# Shaping a minibinder against 5-formyltetrahydrofolate cyclo-ligase

A tryptophan set in a loop is the landmark of this site on 5-formyltetrahydrofolate cyclo-ligase from Acidipropionibacterium. The binder is a 75-residue miniprotein that meets the site mainly through its strands. Every structure and binding effect here is a computer prediction, not a measurement.

Target sequence: MRHGLDAVAAAGAGVVSLYLSRGEEPGTLDLAAELEKRGIDVLAPMLTDGRGHGVHEITWGHYHHDDLRDGLWGIPEPSGPALPASALASADLVICSALWVDRDGFRVGVGGGWYDRALPHRRPGAPVWAIVDSCEIVDAVPHDPWDIGVDAALTPAGLVRLGPATRPE

Starting binder: MLIFLVYPSGKVEVLDGESFSSSIFEYDSEEEAKEAAEKYIEEVRSGKGKNVTQVSPNIWYIKDPDPPVVIKFIR

Predicted starting complex, target first:
């Protein structure tokens, strides 16, 4: 968490898109709360229609520490109004979930396709990071030519840059 | 794709992002949850035509059967 906060601060982001983790371990909730305290606007995914039904396309809500609701699979989500998928364009930094990533930045998610649908809405040039453990950065992930890779992995040891320019070949 | 999350609490959560479904199985301990997951991995590995890959120390990917299965041991 401390490395995550330092990395976000070094990026100079005023608006951060950040997924919210579930309560078994406060993986991203402490980061979201600390960003909010520092006046950084946090856009968190809304994965339900507000009536408990899952949705295939992420909409966004402003994160407020004391104003969350239970979402899909118990994932916390904002209870405020849903912003459209295109609101991701306002984010200076996107931090997405992944089960693992490769050195080129391609990721495997939980199979809902949410970030695959969401990332095209981001502003050109806004970096994308995934939070993984260091051992979850692998040599290769199968991908299609049109898949969008992340620019870095945020690990417990710090930020690790990813992408074709970082491959030794 | 089905995602099995094996927690230190002894909980195993099975997620399907395509259908938005989840199931929870509770074991008495982390060791029992790990043993169940490892037994499943070994049963699949010993079967015919199986494609079982350990992608990291805590993550297994099983391409066959269809749909693919990921098993992740949460630390």
């Amino acid at each position: 968490m401390r490395h995550g906060l330092d990395a976000v601060a070094a990026a100079g982001a005023g608006v951060v898109s950040l997924y919210l983790s579930r309560g078994e371990e406060p993986g991203t909730l402490d980061l979201a709360a600390e960003l909010e305290k520092r006046g950084i606007d946090v856009l968190a995914p809304m994965l339900t229609d507000g009536r408990g039904h899952g949705v295939h396309e992420i909409t966004w809500g402003h994160y407020h520490h004391d104003d969350l609701r239970d979402g899909l699979w118990g994932i916390p989500e904002p209870s405020g109004p849903a912003l459209p998928a295109s609101a991701l364009a306002s984010a200076d930094l996107v931090i997405c979930s992944a089960l693992w990533v490769d050195r080129d930045g391609f990721r495997v998610g939980v199979g809902g396709g949410w970030y695959d649908r969401a990332l095209p809405h981001r502003r050109p040039g806004a970096p994308v990071w995934a939070i993984v453990d260091s051992c979850e950065i692998v040599d290769a992930v199968p991908h299609d030519p049109w898949d969008i890779g992340v620019d870095a992995a945020l690990t417990p040891a710090g930020l690790v840059r990813l992408g074709p320019a970082t491959r030794p070949e | 794709m089905l995602i099995f999350l094996v927690y230190p609490s002894g909980k195993v959560e099975v997620l399907d992002g395509e259908s938005f479904s989840s199931s929870i199985f509770e074991y008495d301990s982390e060791e029992e949850a790990k043993e169940a997951a490892e037994k499943y991995i070994e049963e699949v590995r010993s079967g015919k035509g199986k494609n079982v890959t350990q992608v990291s120390p805590n993550i297994w990917y099983i391409k066959d059967p269809d749909p693919p299965v990921v098993i992740k041991f949460i630390r």

Each candidate adds mutations to the template, the best design so far, and is compared with it. Mutations always refer to the binder.

## Candidate 1

Problem: What does M1L+D16N, at the N-terminus and in strand 2, do to the starting design?

Solution: The candidate is expected to be a much weaker binder, so the template stays. L1 brushes target V108, G109 and V110 as M1 does, but misses G111. N16, like D16, only grazes target W73. Elsewhere, binder F20 leaves target W114 and binder R75 loses its salt bridge to target D133. The small local changes do not explain so large an effect.

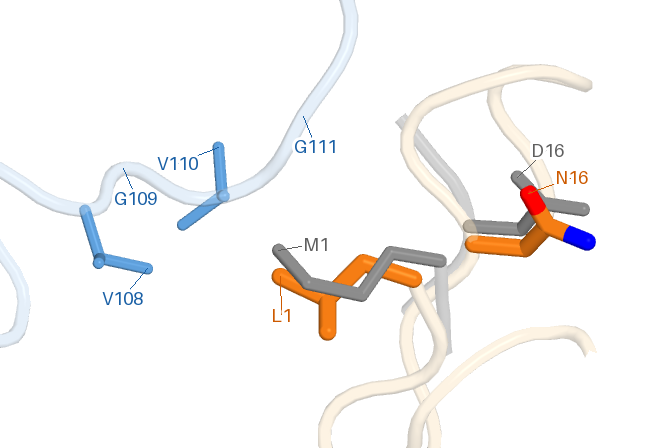
M1L+D16N near target V108, G109, V110 and G111, with old side chains gray, new ones orange and target residues blue. Only one of the repeated predictions is pictured each time, with dashes for its possible hydrogen bonds; the discussion ignores those that don't recur across predictions.

## Candidate 2

Problem: How does F20H+I59W+R75V, in strand 3, strand 5 and the C-terminus, fare?

Solution: The predicted effect is strongly negative, and no reliable bound structure emerges. In the template, F20 nestles against target G54, V55, H56, L72 and W114, I59 lies on target W100 and E136, and R75 pairs with target D133. A more polar ring, extra bulk or a lost charge could each be responsible.

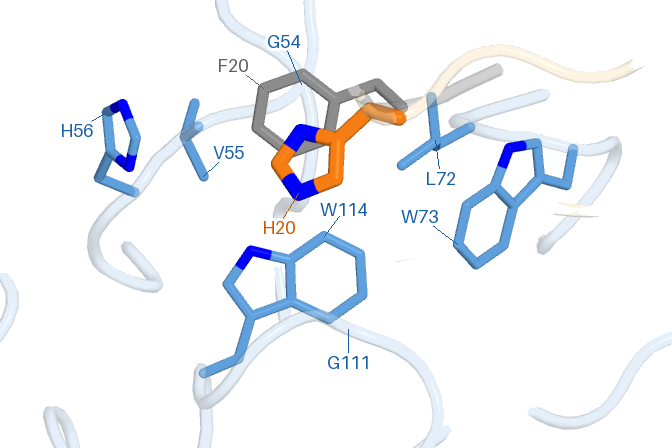
F20H with target G54, V55, H56, L72, W73 and W114.

## Candidate 3

Problem: What follows from I3V+K72M, in strands 1 and 6?

Solution: The pair is expected to reduce affinity and is dropped. V3 keeps target V110 but loses L99. Binder K72 donates a hydrogen bond to the target's L99 backbone and forms a salt bridge with its E136, and uncharged methionine does neither. Binder Y7, F20 and S22 also lose packing. The missing amine is a plausible cause, though it is not tested alone.

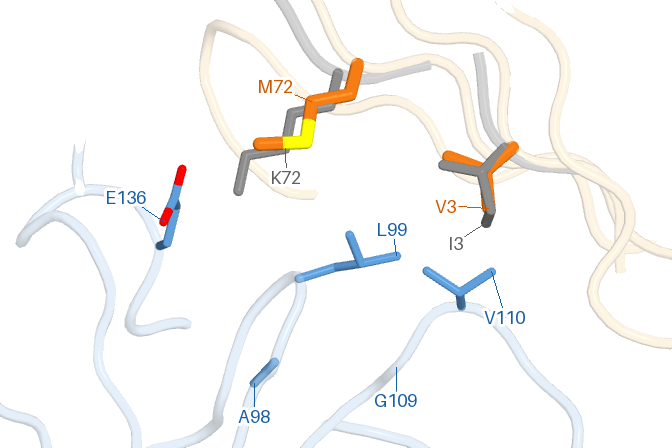
I3V+K72M with target L99, V110 and E136.

## Candidate 4

Problem: Consider G17P+V55A, in the loop after strand 2 and in strand 4. What is the effect?

Solution: This combination is predicted to be harmful. P17 presses against target W73, G111 and G112, which glycine only skims, and A55 still meets target W100. More contact need not mean a better fit: proline may constrain the loop, or alanine may cover the tryptophan less well.

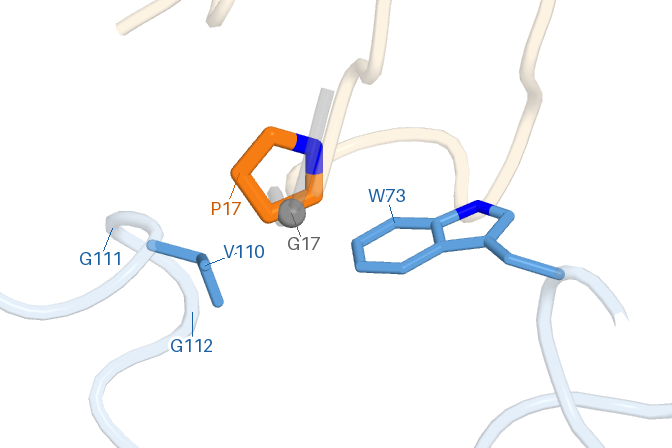
G17P with target W73, V110, G111 and G112.

## Candidate 5

Problem: How does L15W+D16L+S21I, across strands 2 and 3, compare with the template?

Solution: It is expected to be a far weaker binder. W15 keeps target W73 and adds V110, but L16 and I21 make no lasting contact, and the backbone hydrogen bond from S21 to target W73 disappears. Binder K72 gains packing against target L99, while binder F20 loses target G54, V55 and H56. The bulkier residues may push strand 3 out of place.

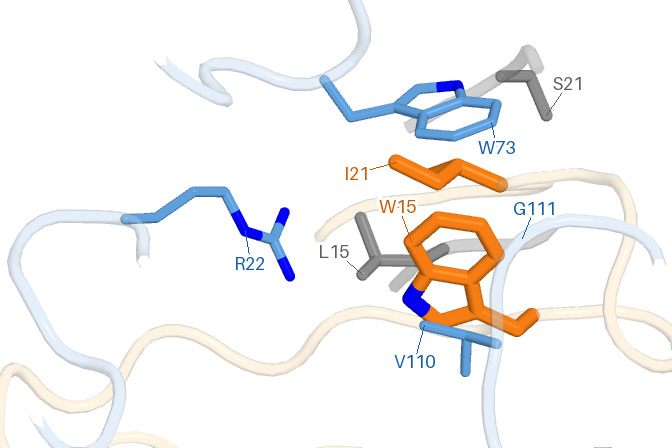
L15W+S21I with target R22, W73, V110 and G111.

## Candidate 6

Problem: What happens with E13Y+F20M+S21K, in strands 2 and 3?

Solution: The set is expected to enhance affinity and becomes the template. Y13 trades a salt bridge with target R22 for packing against it, an arrangement that often suits an aromatic ring and an arginine. Flexible, nonpolar M20 keeps all of phenylalanine's partners and its backbone hydrogen bond to target W73. K21 gives up serine's bond to W73, and binder S56 gains target C135. No single mutation can take the credit.

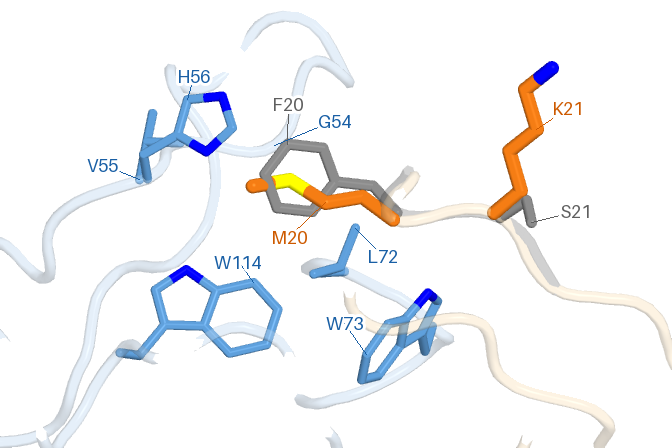
F20M+S21K with target G54, V55, H56, L72, W73 and W114.

## Candidate 7

Problem: Does D16E+K21W, also in strands 2 and 3, change the picture?

Solution: The predicted effect is negative, and the template is kept. Both positions only skim target W73 before and after, so the large indole finds no real packing. Binder M20 loses target W114, which hints at a shift in strand 3.

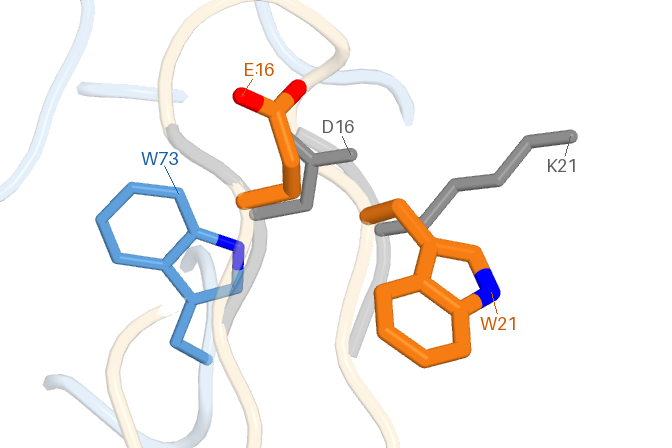
D16E+K21W beside target W73.

## Candidate 8

Problem: What comes of Y7L+P68D, in strand 1 and the loop before strand 6?

Solution: The pair is predicted to be helpful and is carried forward. In the template, Y7 hydrogen-bonds to target R22 and E25 and rests against E25, whereas L7 just brushes target E24 and E25. Position 68 has no steady partner in either form, and binder S56 loses target C135. The contacts do not account for the gain, but they suggest that tyrosine's hydrogen bonds are dispensable.

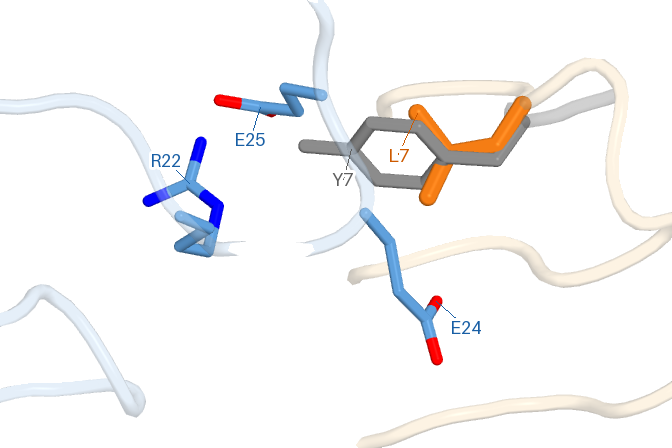
Y7L with target R22, E24 and E25.

## Candidate 9

Problem: How does the template respond to Y13D+S22A+E32T, in strand 2, strand 3 and the helix?

Solution: The three are expected to reduce affinity sharply and are discarded. D13 forms a salt bridge with target R22, giving up tyrosine's packing there and its hydrogen bond to target E24. A22 still touches target W73, and position 32 has no steady contact. Binder M20 loses target V55 and W114, and binder K11 loses target E24. Along with candidate 6, this suggests that a ring suits position 13 better than an acid does.

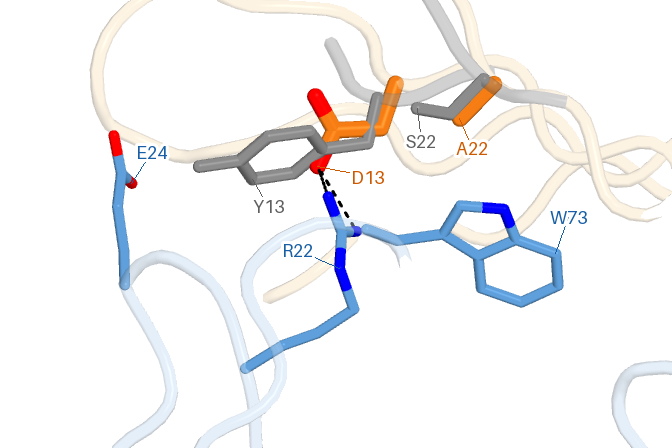
Y13D+S22A with target R22, E24 and W73.

## Candidate 10

Problem: What do the aromatic mutations I3F+L15W do in strands 1 and 2?

Solution: They are predicted to be very harmful, leaving the binder's placement uncertain. In the template, I3 fits against target L99 and V110, and L15 against target W73. The rings may be too large for these spaces. L15W also appears in candidate 5, but never alone.

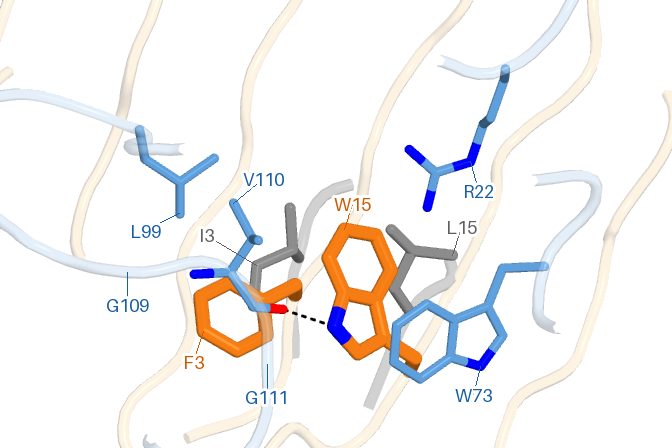
I3F+L15W with target R22, W73, L99 and V110.

## Candidate 11

Problem: What is the outcome of L15V+G17V+R75K, in strand 2, the next loop and the C-terminus?

Solution: A much weaker binder is expected, with no dependable bound model. The template's G17 now makes a backbone-to-backbone hydrogen bond with target V110, which a branched side chain could disrupt. V15 also has less reach toward target W73, and K75, though still positive, may pair differently with target D133.

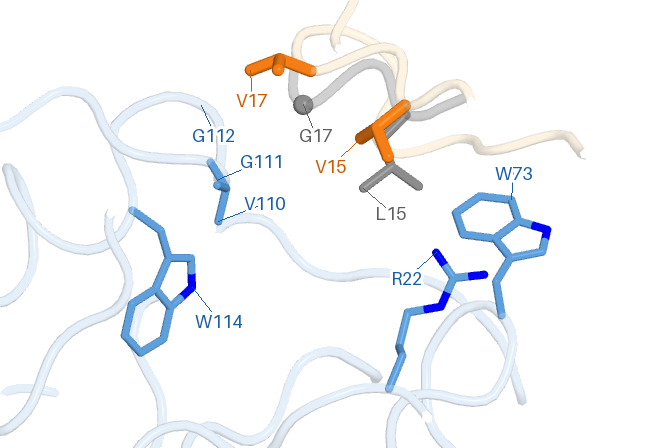
L15V+G17V with target W73, V110, G111 and G112.

## Candidate 12

Problem: And G17K+S22G, in that loop and strand 3?

Solution: The predicted effect is strongly negative, and the binder cannot be placed with confidence. A long lysine may not fit where glycine meets the target's V110 backbone. G22 removes the side chain that lies against target W73 and could loosen the strand.

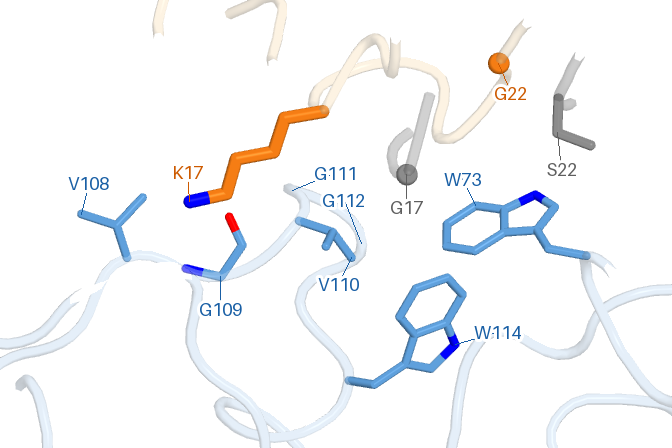
G17K+S22G laid onto the template's pose, with target W73, V110, G111 and W114.

## Candidate 13

Problem: How does G17A+V55I, in the same loop and strand 4, turn out?

Solution: The pair is predicted to be harmless but no real gain, so the template stands. A17 exchanges the backbone bond to target V110 for packing against target W73, G111 and W114. I55 stays on target W100, and binder M20 loses target L72. There appears to be room for a methyl group at position 17.

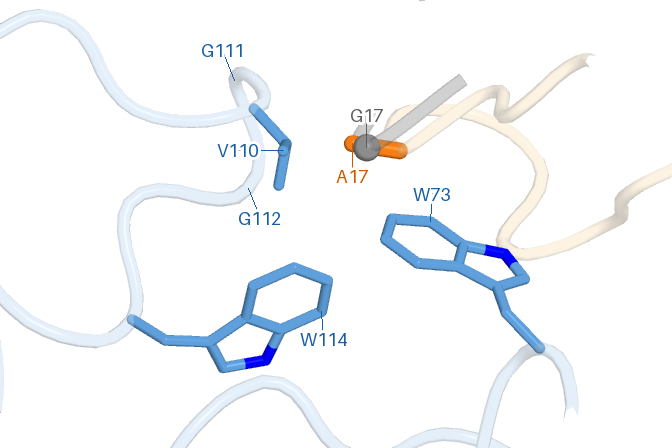
G17A with target W73, V110, G111 and W114.

## Candidate 14

Problem: What results from L15I+G17L+P57A, in strand 2 and two loops?

Solution: These mutations are expected to reduce affinity greatly. I15 and L17 both contact target W73, but the backbone bond to target V110 is gone, and A57 loses proline's contact with target C135. Binder M20 gains packing on W73 while leaving target V55, H56 and L72. Crowding at position 17 may displace it.

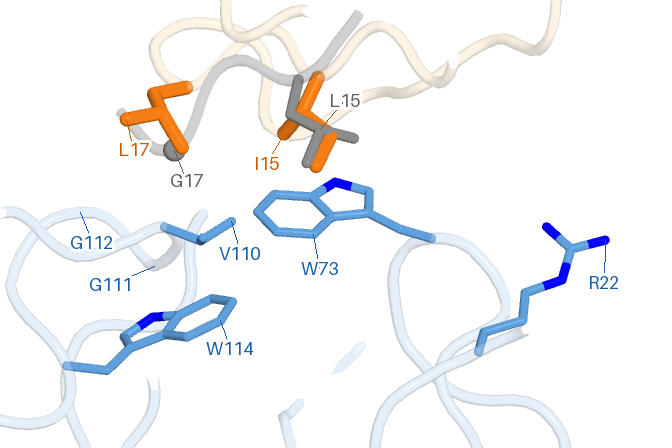
L15I+G17L with target W73, V110, G111 and W114.

## Candidate 15

Problem: What does I3V+S22E do in strands 1 and 3?

Solution: The candidate is expected to be a stronger binder and becomes the template. V3 retains both target L99 and V110 here. Binder E22 still lies against target W73 and adds a salt bridge to target R22. Binder L5 and L7 settle against target E25 and E24, and binder E18 gains a backbone hydrogen bond to target H56. The new charge pair is a likely contributor, although it is not isolated. I3V's presence here also points toward K72M as the problem in candidate 3.

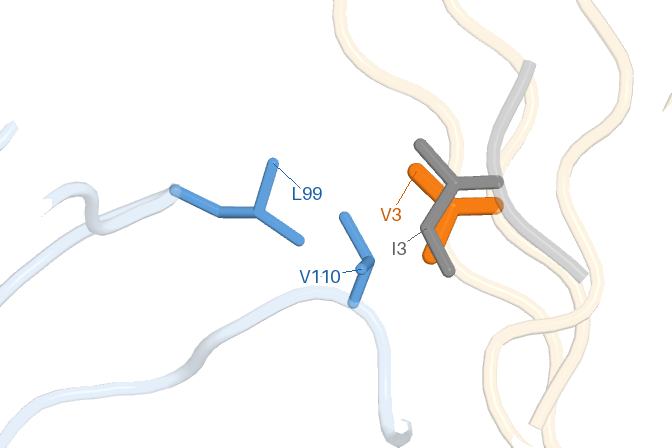
I3V with target L99 and V110.

## The resulting design

Candidate 15 is the best overall, carrying I3V+Y7L+E13Y+F20M+S21K+S22E+P68D. Its interface is modelled with confidence, and it is expected to be a much stronger binder than the starting design.

Final binder: MLVFLVLPSGKVYVLDGESMKESIFEYDSEEEAKEAAEKYIEEVRSGKGKNVTQVSPNIWYIKDPDPDVVIKFIR

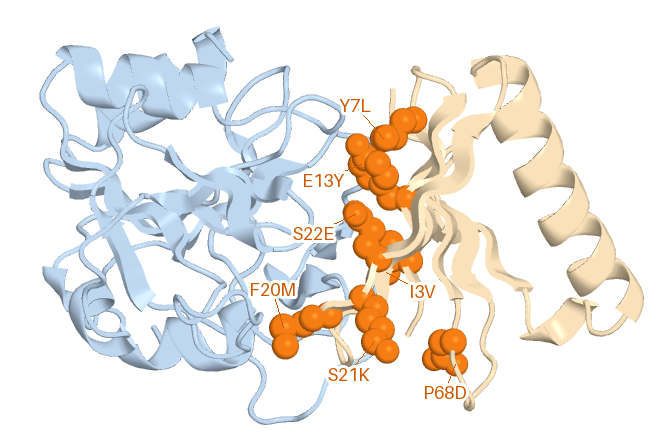
The whole final complex, with the target pale blue, the binder pale orange and side chains that differ from the start as orange spheres.

## What this target wants

The predictions favor a nonpolar residue at binder position 20, methionine in the best design, lying among target G54, V55, H56, L72 and W114 with its backbone bonded to W73. Beside target W73, they favor leucine at binder position 15 and glycine, or possibly alanine, at 17. Target R22 appears well served by an aromatic ring at binder position 13 and a glutamate at 22.

A modest aliphatic side chain at binder position 3 covers target L99 and V110, while binder V55, I59 and V70 cover target W100. The favored designs also keep binder P57 against target C135, binder N58 and K72 paired with target E136, and binder R75 paired with target D133.

The predictions argue against large rings at binder positions 3 and 15, anything bigger than alanine at 17, and removing the charge at 72. Because mutations come in groups, each of these warnings is an inference.